A binder for an exposed helical surface has to cover its greasy side chains while accommodating the polar and charged groups scattered among them. The flagellar basal-body rod protein FlgC, from Pseudomonadota, posed this problem, with methionines, alanines and valines lying beside asparagines, glutamates and an arginine. Every structure and binding outcome described here was computed, not measured.

Target sequence: MFSIFEISGSAMVAQAQRMNVTASNLANADSVAGPDGEAYRARQVIFESRQNGEGSAGVSVREVVEDPAPLRREYRPHHPLADEQGYVTMPNVEPVHEMVNMIAASRSYEANVEVLNTSKQLMLKTLTVGES

Starting design, an 87-residue minibinder: SDKELIAAVLEVARIVLDNLPSVKELIKEGAEVGYKVFVGQLKEVLKIELNMFKKILKILKEKNKEKDPETEKVEERIKEAIEDLAN

Modelled complex:
């Protein structure tokens, strides 16, 4: 079924994009910023339903946005980027949260691969039911 | 901990790498039946994803400072997969 490619294929792309965002967040989780520098902010994926004129045809990433939560401050008075009070600015990334999201996205990606493989096998068997 | 983060990244990378042969076949079949936009998007996103795994593993290895043969195996598989997708 060609519509299954749209539904599960779009989900594979969307979940791969989510994995990319979580990986970027994790890669930057310990990026220290000074008082004049801009710290990394966690990014989040916003999904949207896709439509093809017959109803739902899957999902896509509408946009990637920055998390507005406050940046973290940590007391590191001897750090070169510490402010006058001895604090550094840290990203608002929560590594455990990002790790859970990354694993979940990878599992959804894998599930959609299996849906496509299974649907392909069922379609091939259906096409061979007619004997000649 | 950094070890748990490395293990999670390795798990996710293995899922992508282990499914890559099936996904490459789906890409070929999708292109044959007219889903060229989907095929192009998926191929591009996979290249970006594999490069991101390579980058994050490098960062985590530098922080952890421990040698891990499993991490090195996965990094080599990632490198090979990136080259394969470029063709």
């Amino acid at each position: 079924m060609f519509s299954i490619f749209e539904i599960s294929g779009s989900a594979m792309v969307a979940q791969a994009q989510r994995m990319n965002v979580t990986a970027s967040n994790l890669a930057n989780a310990d990026s220290v910023a000074g008082p004049d520098g801009e710290a990394y902010r966690a990014r989040q994926v916003i999904f949207e339903s896709r439509q093809n004129g017959e109803g739902s045809a899957g999902v896509s990433v509408r946009e990637v946005v920055e998390d507005p939560a406050p940046l973290r401050r940590e007391y590191r008075p001897h750090h070169p980027l510490a402010d006058e009070q001895g604090y550094v600015t840290m990203p608002n990334v929560e590594p455990v949260h990002e790790m859970v999201n990354m694993i979940a996205a990878s599992r959804s990606y894998e599930a959609n691969v299996e849906v496509l493989n299974t649907s392909k096998q069922l379609m091939l068997k259906t096409l061979t039911v007619g004997e000649s | 901990s950094d070890k748990e983060l490395i293990a999670a990244v390795l798990e996710v990378a293995r899922i992508v790498l282990d499914n890559l042969p099936s996904v490459k076949e789906l890409i070929k079949e999708g292109a044959e039946v007219g889903y060229k936009v989907f095929v192009g998007q998926l191929k591009e996103v996979l290249k970006i994803e594999l490069n991101m795994f390579k980058k994050i593993l490098k960062i985590l290895k530098e922080k952890n400072k421990e040698k891990d043969p499993e991490t090195e195996k996965v990094e080599e598989r990632i490198k090979e997969a990136i080259e394969d997708l470029a063709n």

The binder laid its first two helices and their connecting loop against FlgC. Each round made one edit to the baseline, the best design so far.

Round 1 made E11H, and predicted binding remained comparable. On the binder's first helix, E11 had formed a salt bridge with target R107, whereas histidine only grazed target I103 and R107. The bridge appeared dispensable.

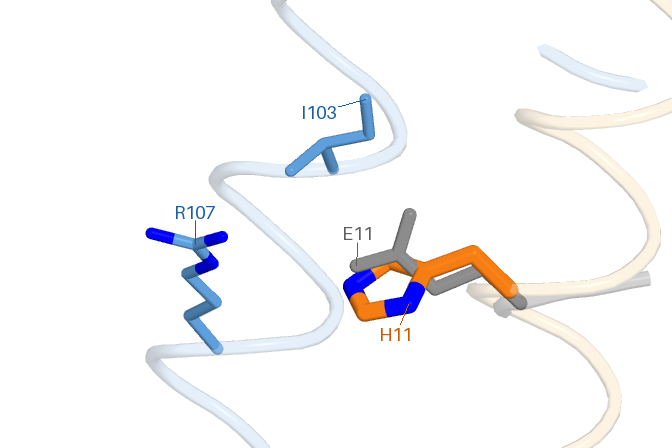
E11H near target I103 and R107, with the old side chain gray, the new one orange and target residues blue. These views use one predicted model apiece and draw its polar contacts as dashes; the text counts only contacts that most of the models share.

In round 2, the N19Y variant was predicted to bind less strongly. Binder N19, on the first helix, had rested on target V113. Tyrosine kept that contact and added packing and hydrogen bonds with target E110 and E114, which did not explain a decline. Losses elsewhere may have contributed, including the bridge from binder E25 to target K120.

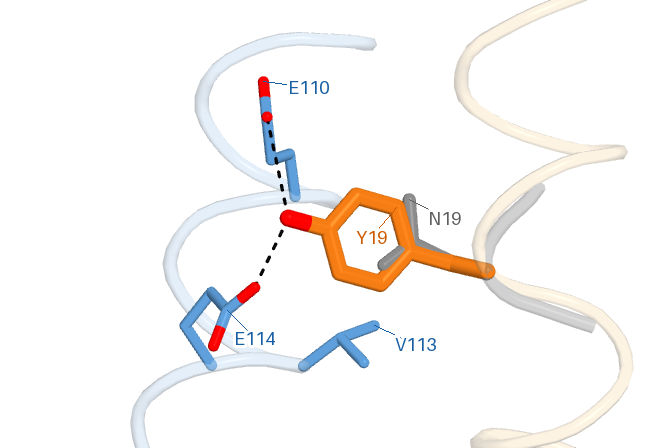
N19Y with target E110, V113 and E114.

In round 3, E49N outperformed the baseline in predicted binding. On the second helix, E49 had lain against target A16, M19 and N20, its backbone hydrogen-bonded to N20. Asparagine gave up the packing but kept the backbone bond and added a side-chain bond to N20, while binder I48 also settled against that residue. A short, neutral amide plausibly suited this uncharged patch better than a carboxylate, which is costly to strip of water. E49N was carried forward.

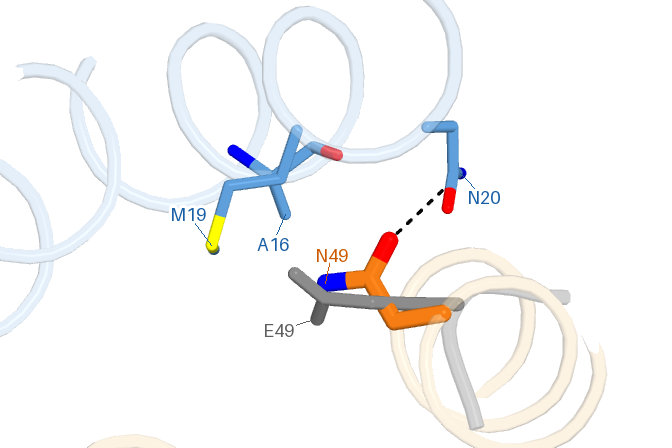
E49N with target A16, M19 and N20.

The E11K variant of round 4 was modelled to bind about equally well. It replaced the salt bridge to target R107 with a like charge nearby. Tolerance of this reversal suggested that charge mattered little here.

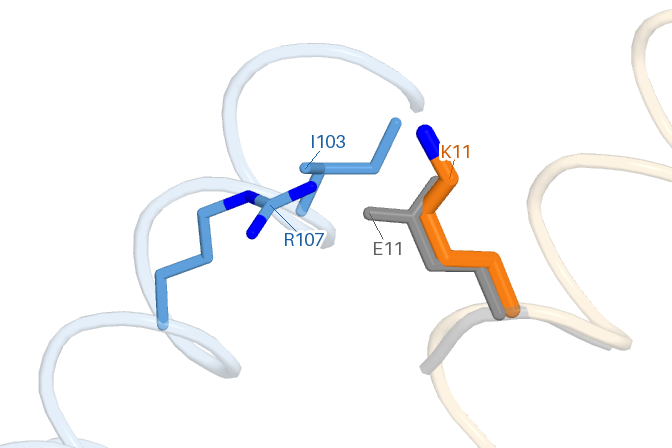
E11K with target I103 and R107.

With I59Y applied in round 5, computed binding stayed flat. The isoleucine, late in the second helix, had packed on target A27, whereas tyrosine merely brushed target D30. Contacts also rearranged around binder N49, with no evident net benefit.

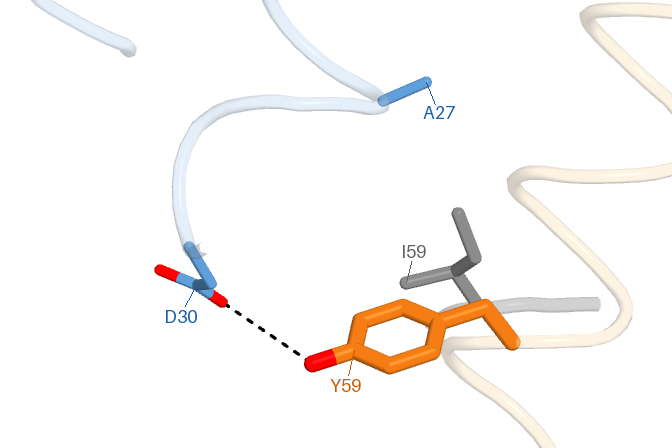
I59Y with target A27 and D30.

For E25D in round 6, the predicted verdict was an equivalent binder. In this baseline, the first-helix glutamate scarcely reached target K120, and the shorter aspartate did likewise.

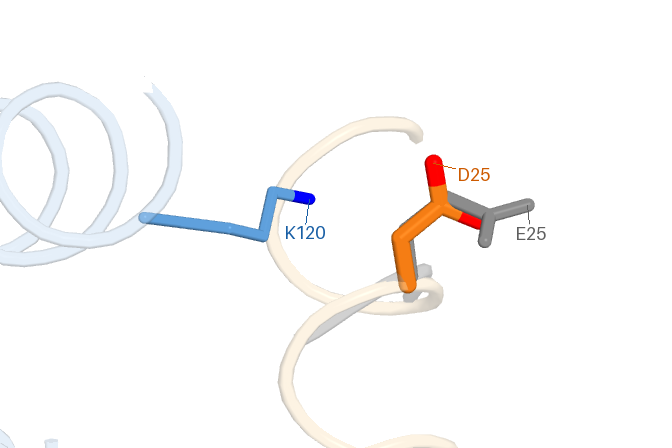
E25D with target K120.

After E11G in round 7, predicted binding was again comparable. Glycine lost the bridge to target R107 and made no lasting contact, further evidence that this side chain contributed little.

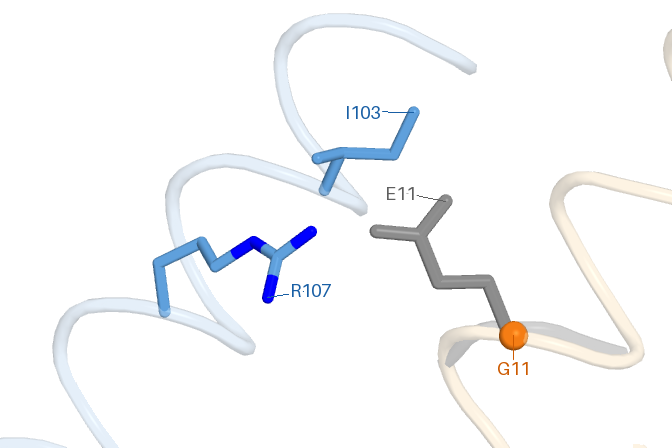
E11G with target I103 and R107.

Round 8 gave the G30Y variant, expected to bind as strongly as the baseline. Near the end of the first helix, tyrosine packed on target F5, which glycine had only skimmed. That gain may have been offset when binder Y35 lost its hydrogen bond to the backbone of target F2 and binder Q41 left target V13.

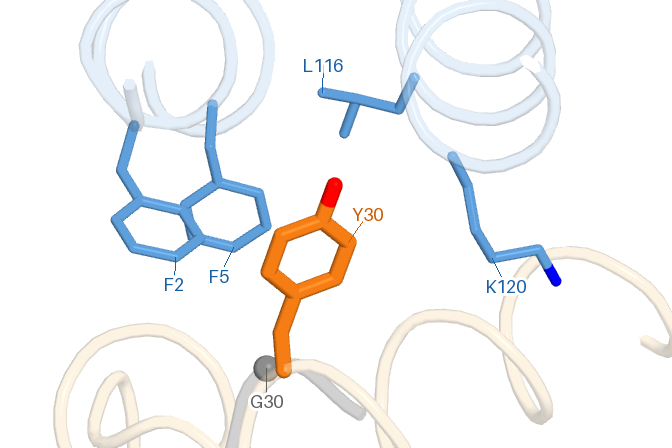
G30Y with target F2, F5, L116 and K120.

In round 9, I48Y paralleled the baseline in modelled binding. Both side chains packed on target N20 from the second helix. Binder N49 gained hydrogen bonds to the backbone of target A16 and N20, but these brought no clear advantage.

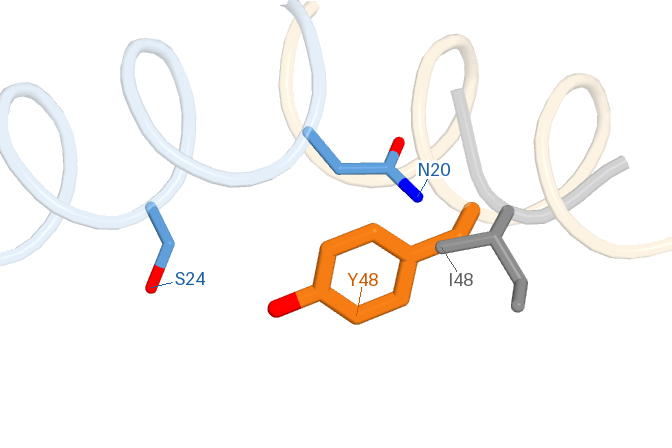
I48Y with target N20 and S24.

The N19S variant of round 10 bound about equally well in prediction. In this baseline, asparagine had hydrogen-bonded to target E110. Serine instead bonded to and packed on target Y109 while retaining V113, and binder V23 lost its packing. One polar partner apparently served about as well as another.

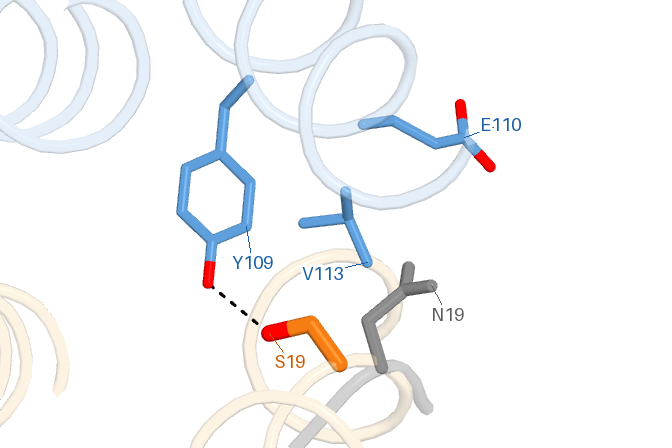
N19S with target Y109, E110 and V113.

When E62R was applied in round 11, computed binding went up. The glutamate, near the end of the second helix, had made no persistent target contact. Arginine is long and can donate hydrogen bonds, and it reached the backbone of target A27.

The binder also shifted on the target. Its V12 regained target M19, its Y35 traded a bond to the F2 backbone for bonds to target S3 and E6, and its V23 left target M12 and V113. The gain could have come from the new bond, the new seating or both. E62R was carried forward alongside E49N.

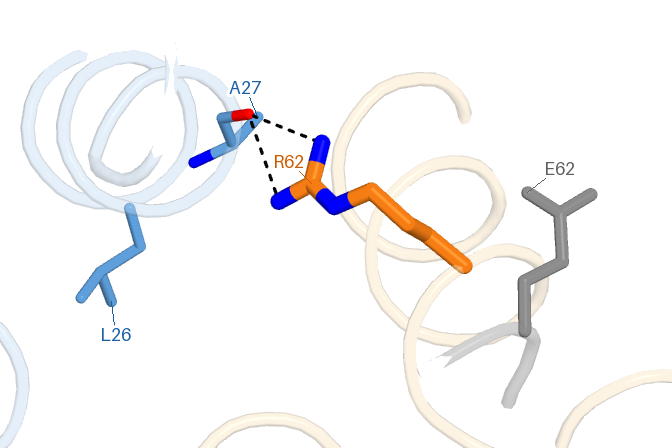
E62R with target L26 and A27.

For E25L in round 12, the modelled verdict was equivalence. Glutamate now had no stable contact, and leucine only grazed target K120, while binder E29 lost its packing on that lysine. Position 25 seemed too peripheral to matter much.

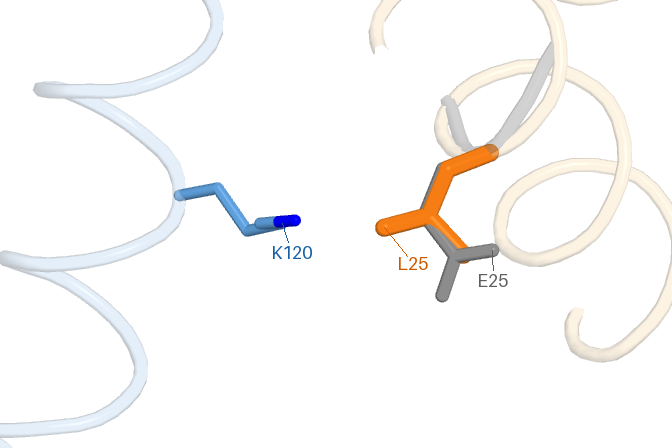
E25L with target K120.

Predicted binding remained comparable after V12L in round 13. On the first helix, valine had nestled among target M19, M102, I103 and S106. Leucine kept all but I103, which binder A8 also lost. This largely nonpolar site apparently accepted extra bulk without rewarding it.

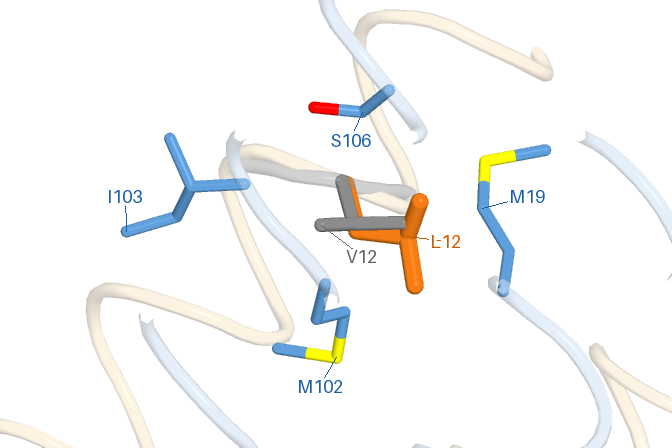
V12L with target M19, M102, I103 and S106.

The E44Q variant of round 14 was expected to bind as strongly as the baseline. Glutamate and glutamine both leaned on target V13 from the second helix, so the contact probably depended on their shared shape more than on charge.

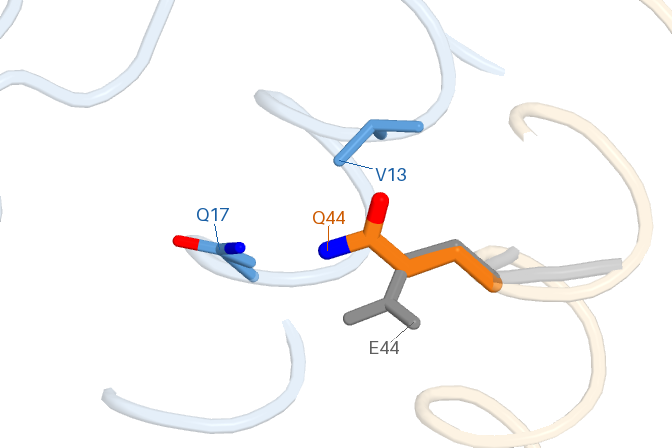
E44Q with target V13 and Q17.

In round 15, V12I matched the baseline in computed binding. Isoleucine preserved valine's contacts with target M102, I103 and S106 but lost M19. As with leucine, a larger side chain covered no new ground.

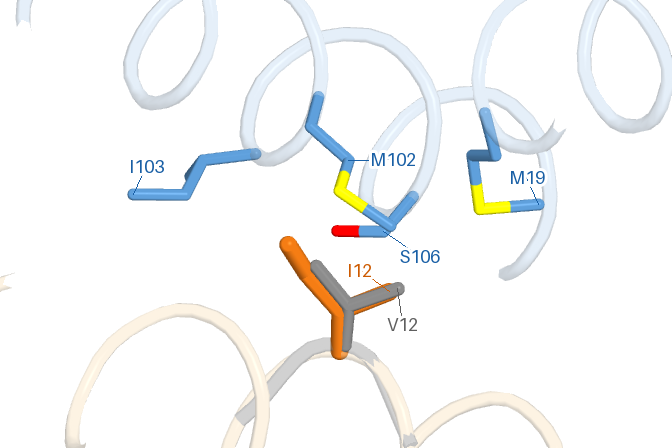
V12I with target M19, M102, I103 and S106.

Round 16 introduced N19R, predicted to bind about equally well. Arginine kept asparagine's packing on target V113, lay against E110 and formed salt bridges with E110 and E114. Exposed ion pairs often barely repay the water they displace, which may have been the case here.

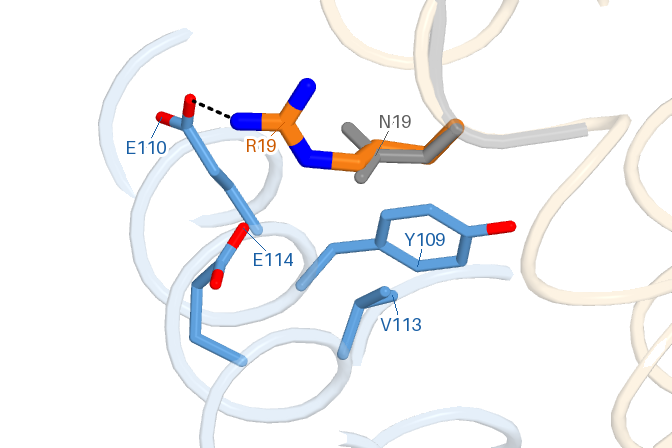
N19R with target Y109, E110, V113 and E114.

With Y35S applied in round 17, modelled binding stayed flat. The loop tyrosine had hydrogen-bonded to target S3 and E6 and packed on F5 and E6, while serine held none of these. The contacts did not explain why that loss was tolerated.

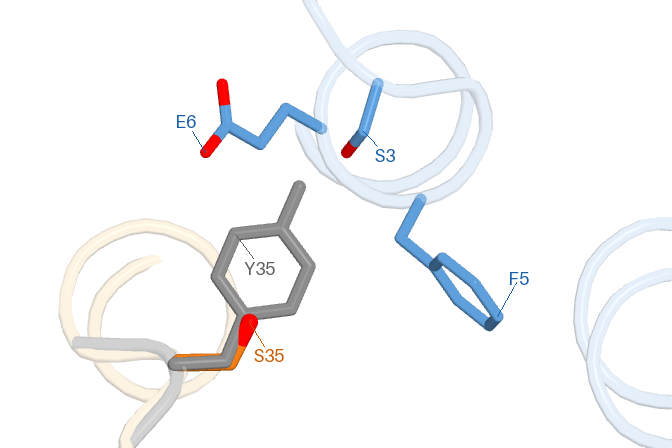
Y35S with target S3, F5 and E6.

Round 18 returned to N19Y, and the predicted verdict was an equivalent binder. Tyrosine again added packing and hydrogen bonds with target E110 and E114 to the V113 contact, while binder I15 moved from target E110 to R107. The same tyrosine contacts had accompanied a decline in round 2, so the edit's effect seemed to depend on the surrounding design.

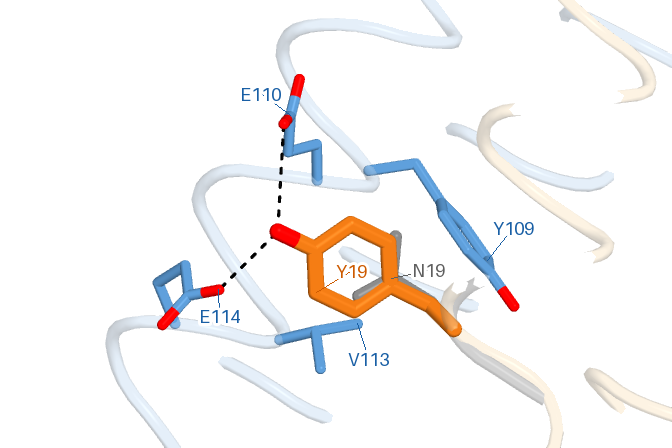
N19Y with target Y109, E110, V113 and E114.

The best design overall carried E49N and E62R. It was predicted to bind far better than the start, with a confidently modelled interface.

Final design: SDKELIAAVLEVARIVLDNLPSVKELIKEGAEVGYKVFVGQLKEVLKINLNMFKKILKILKRKNKEKDPETEKVEERIKEAIEDLAN

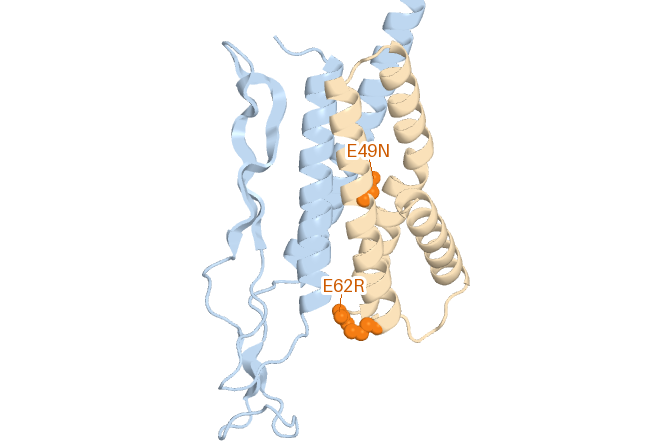
The final complex, with the target pale blue, the binder pale orange and side chains that differ from the start as orange spheres.

Taken together, the predictions favored a nonpolar face with well-placed polar groups along the second helix. Binder L5, A8, V9, V12, I15 and V16 covered the target surface around M19, M99, M102, I103 and S106, while F38, L42, V45 and M52 packed around target F5, M12, V13 and M19. Of these, only position 12 was varied, and valine, leucine and isoleucine served alike. The importance of the others was inferred from contacts alone.

The clearest predicted preferences were for a short, neutral amide at binder position 49 and a long, positive hydrogen-bond donor at 62, each in place of glutamate. N49 first bonded to target N20 and, in the final model, to Y109, while R62 bonded to the backbone of target A27.

The predictions argued against restoring either glutamate, and against tyrosine at binder position 19, which was at best neutral. They gave no reward for extra bulk at 12, 30, 48 or 59, or for changing the charge at 11, 19, 25 or 44. On this surface, an added contact alone was a poor guide to stronger predicted binding.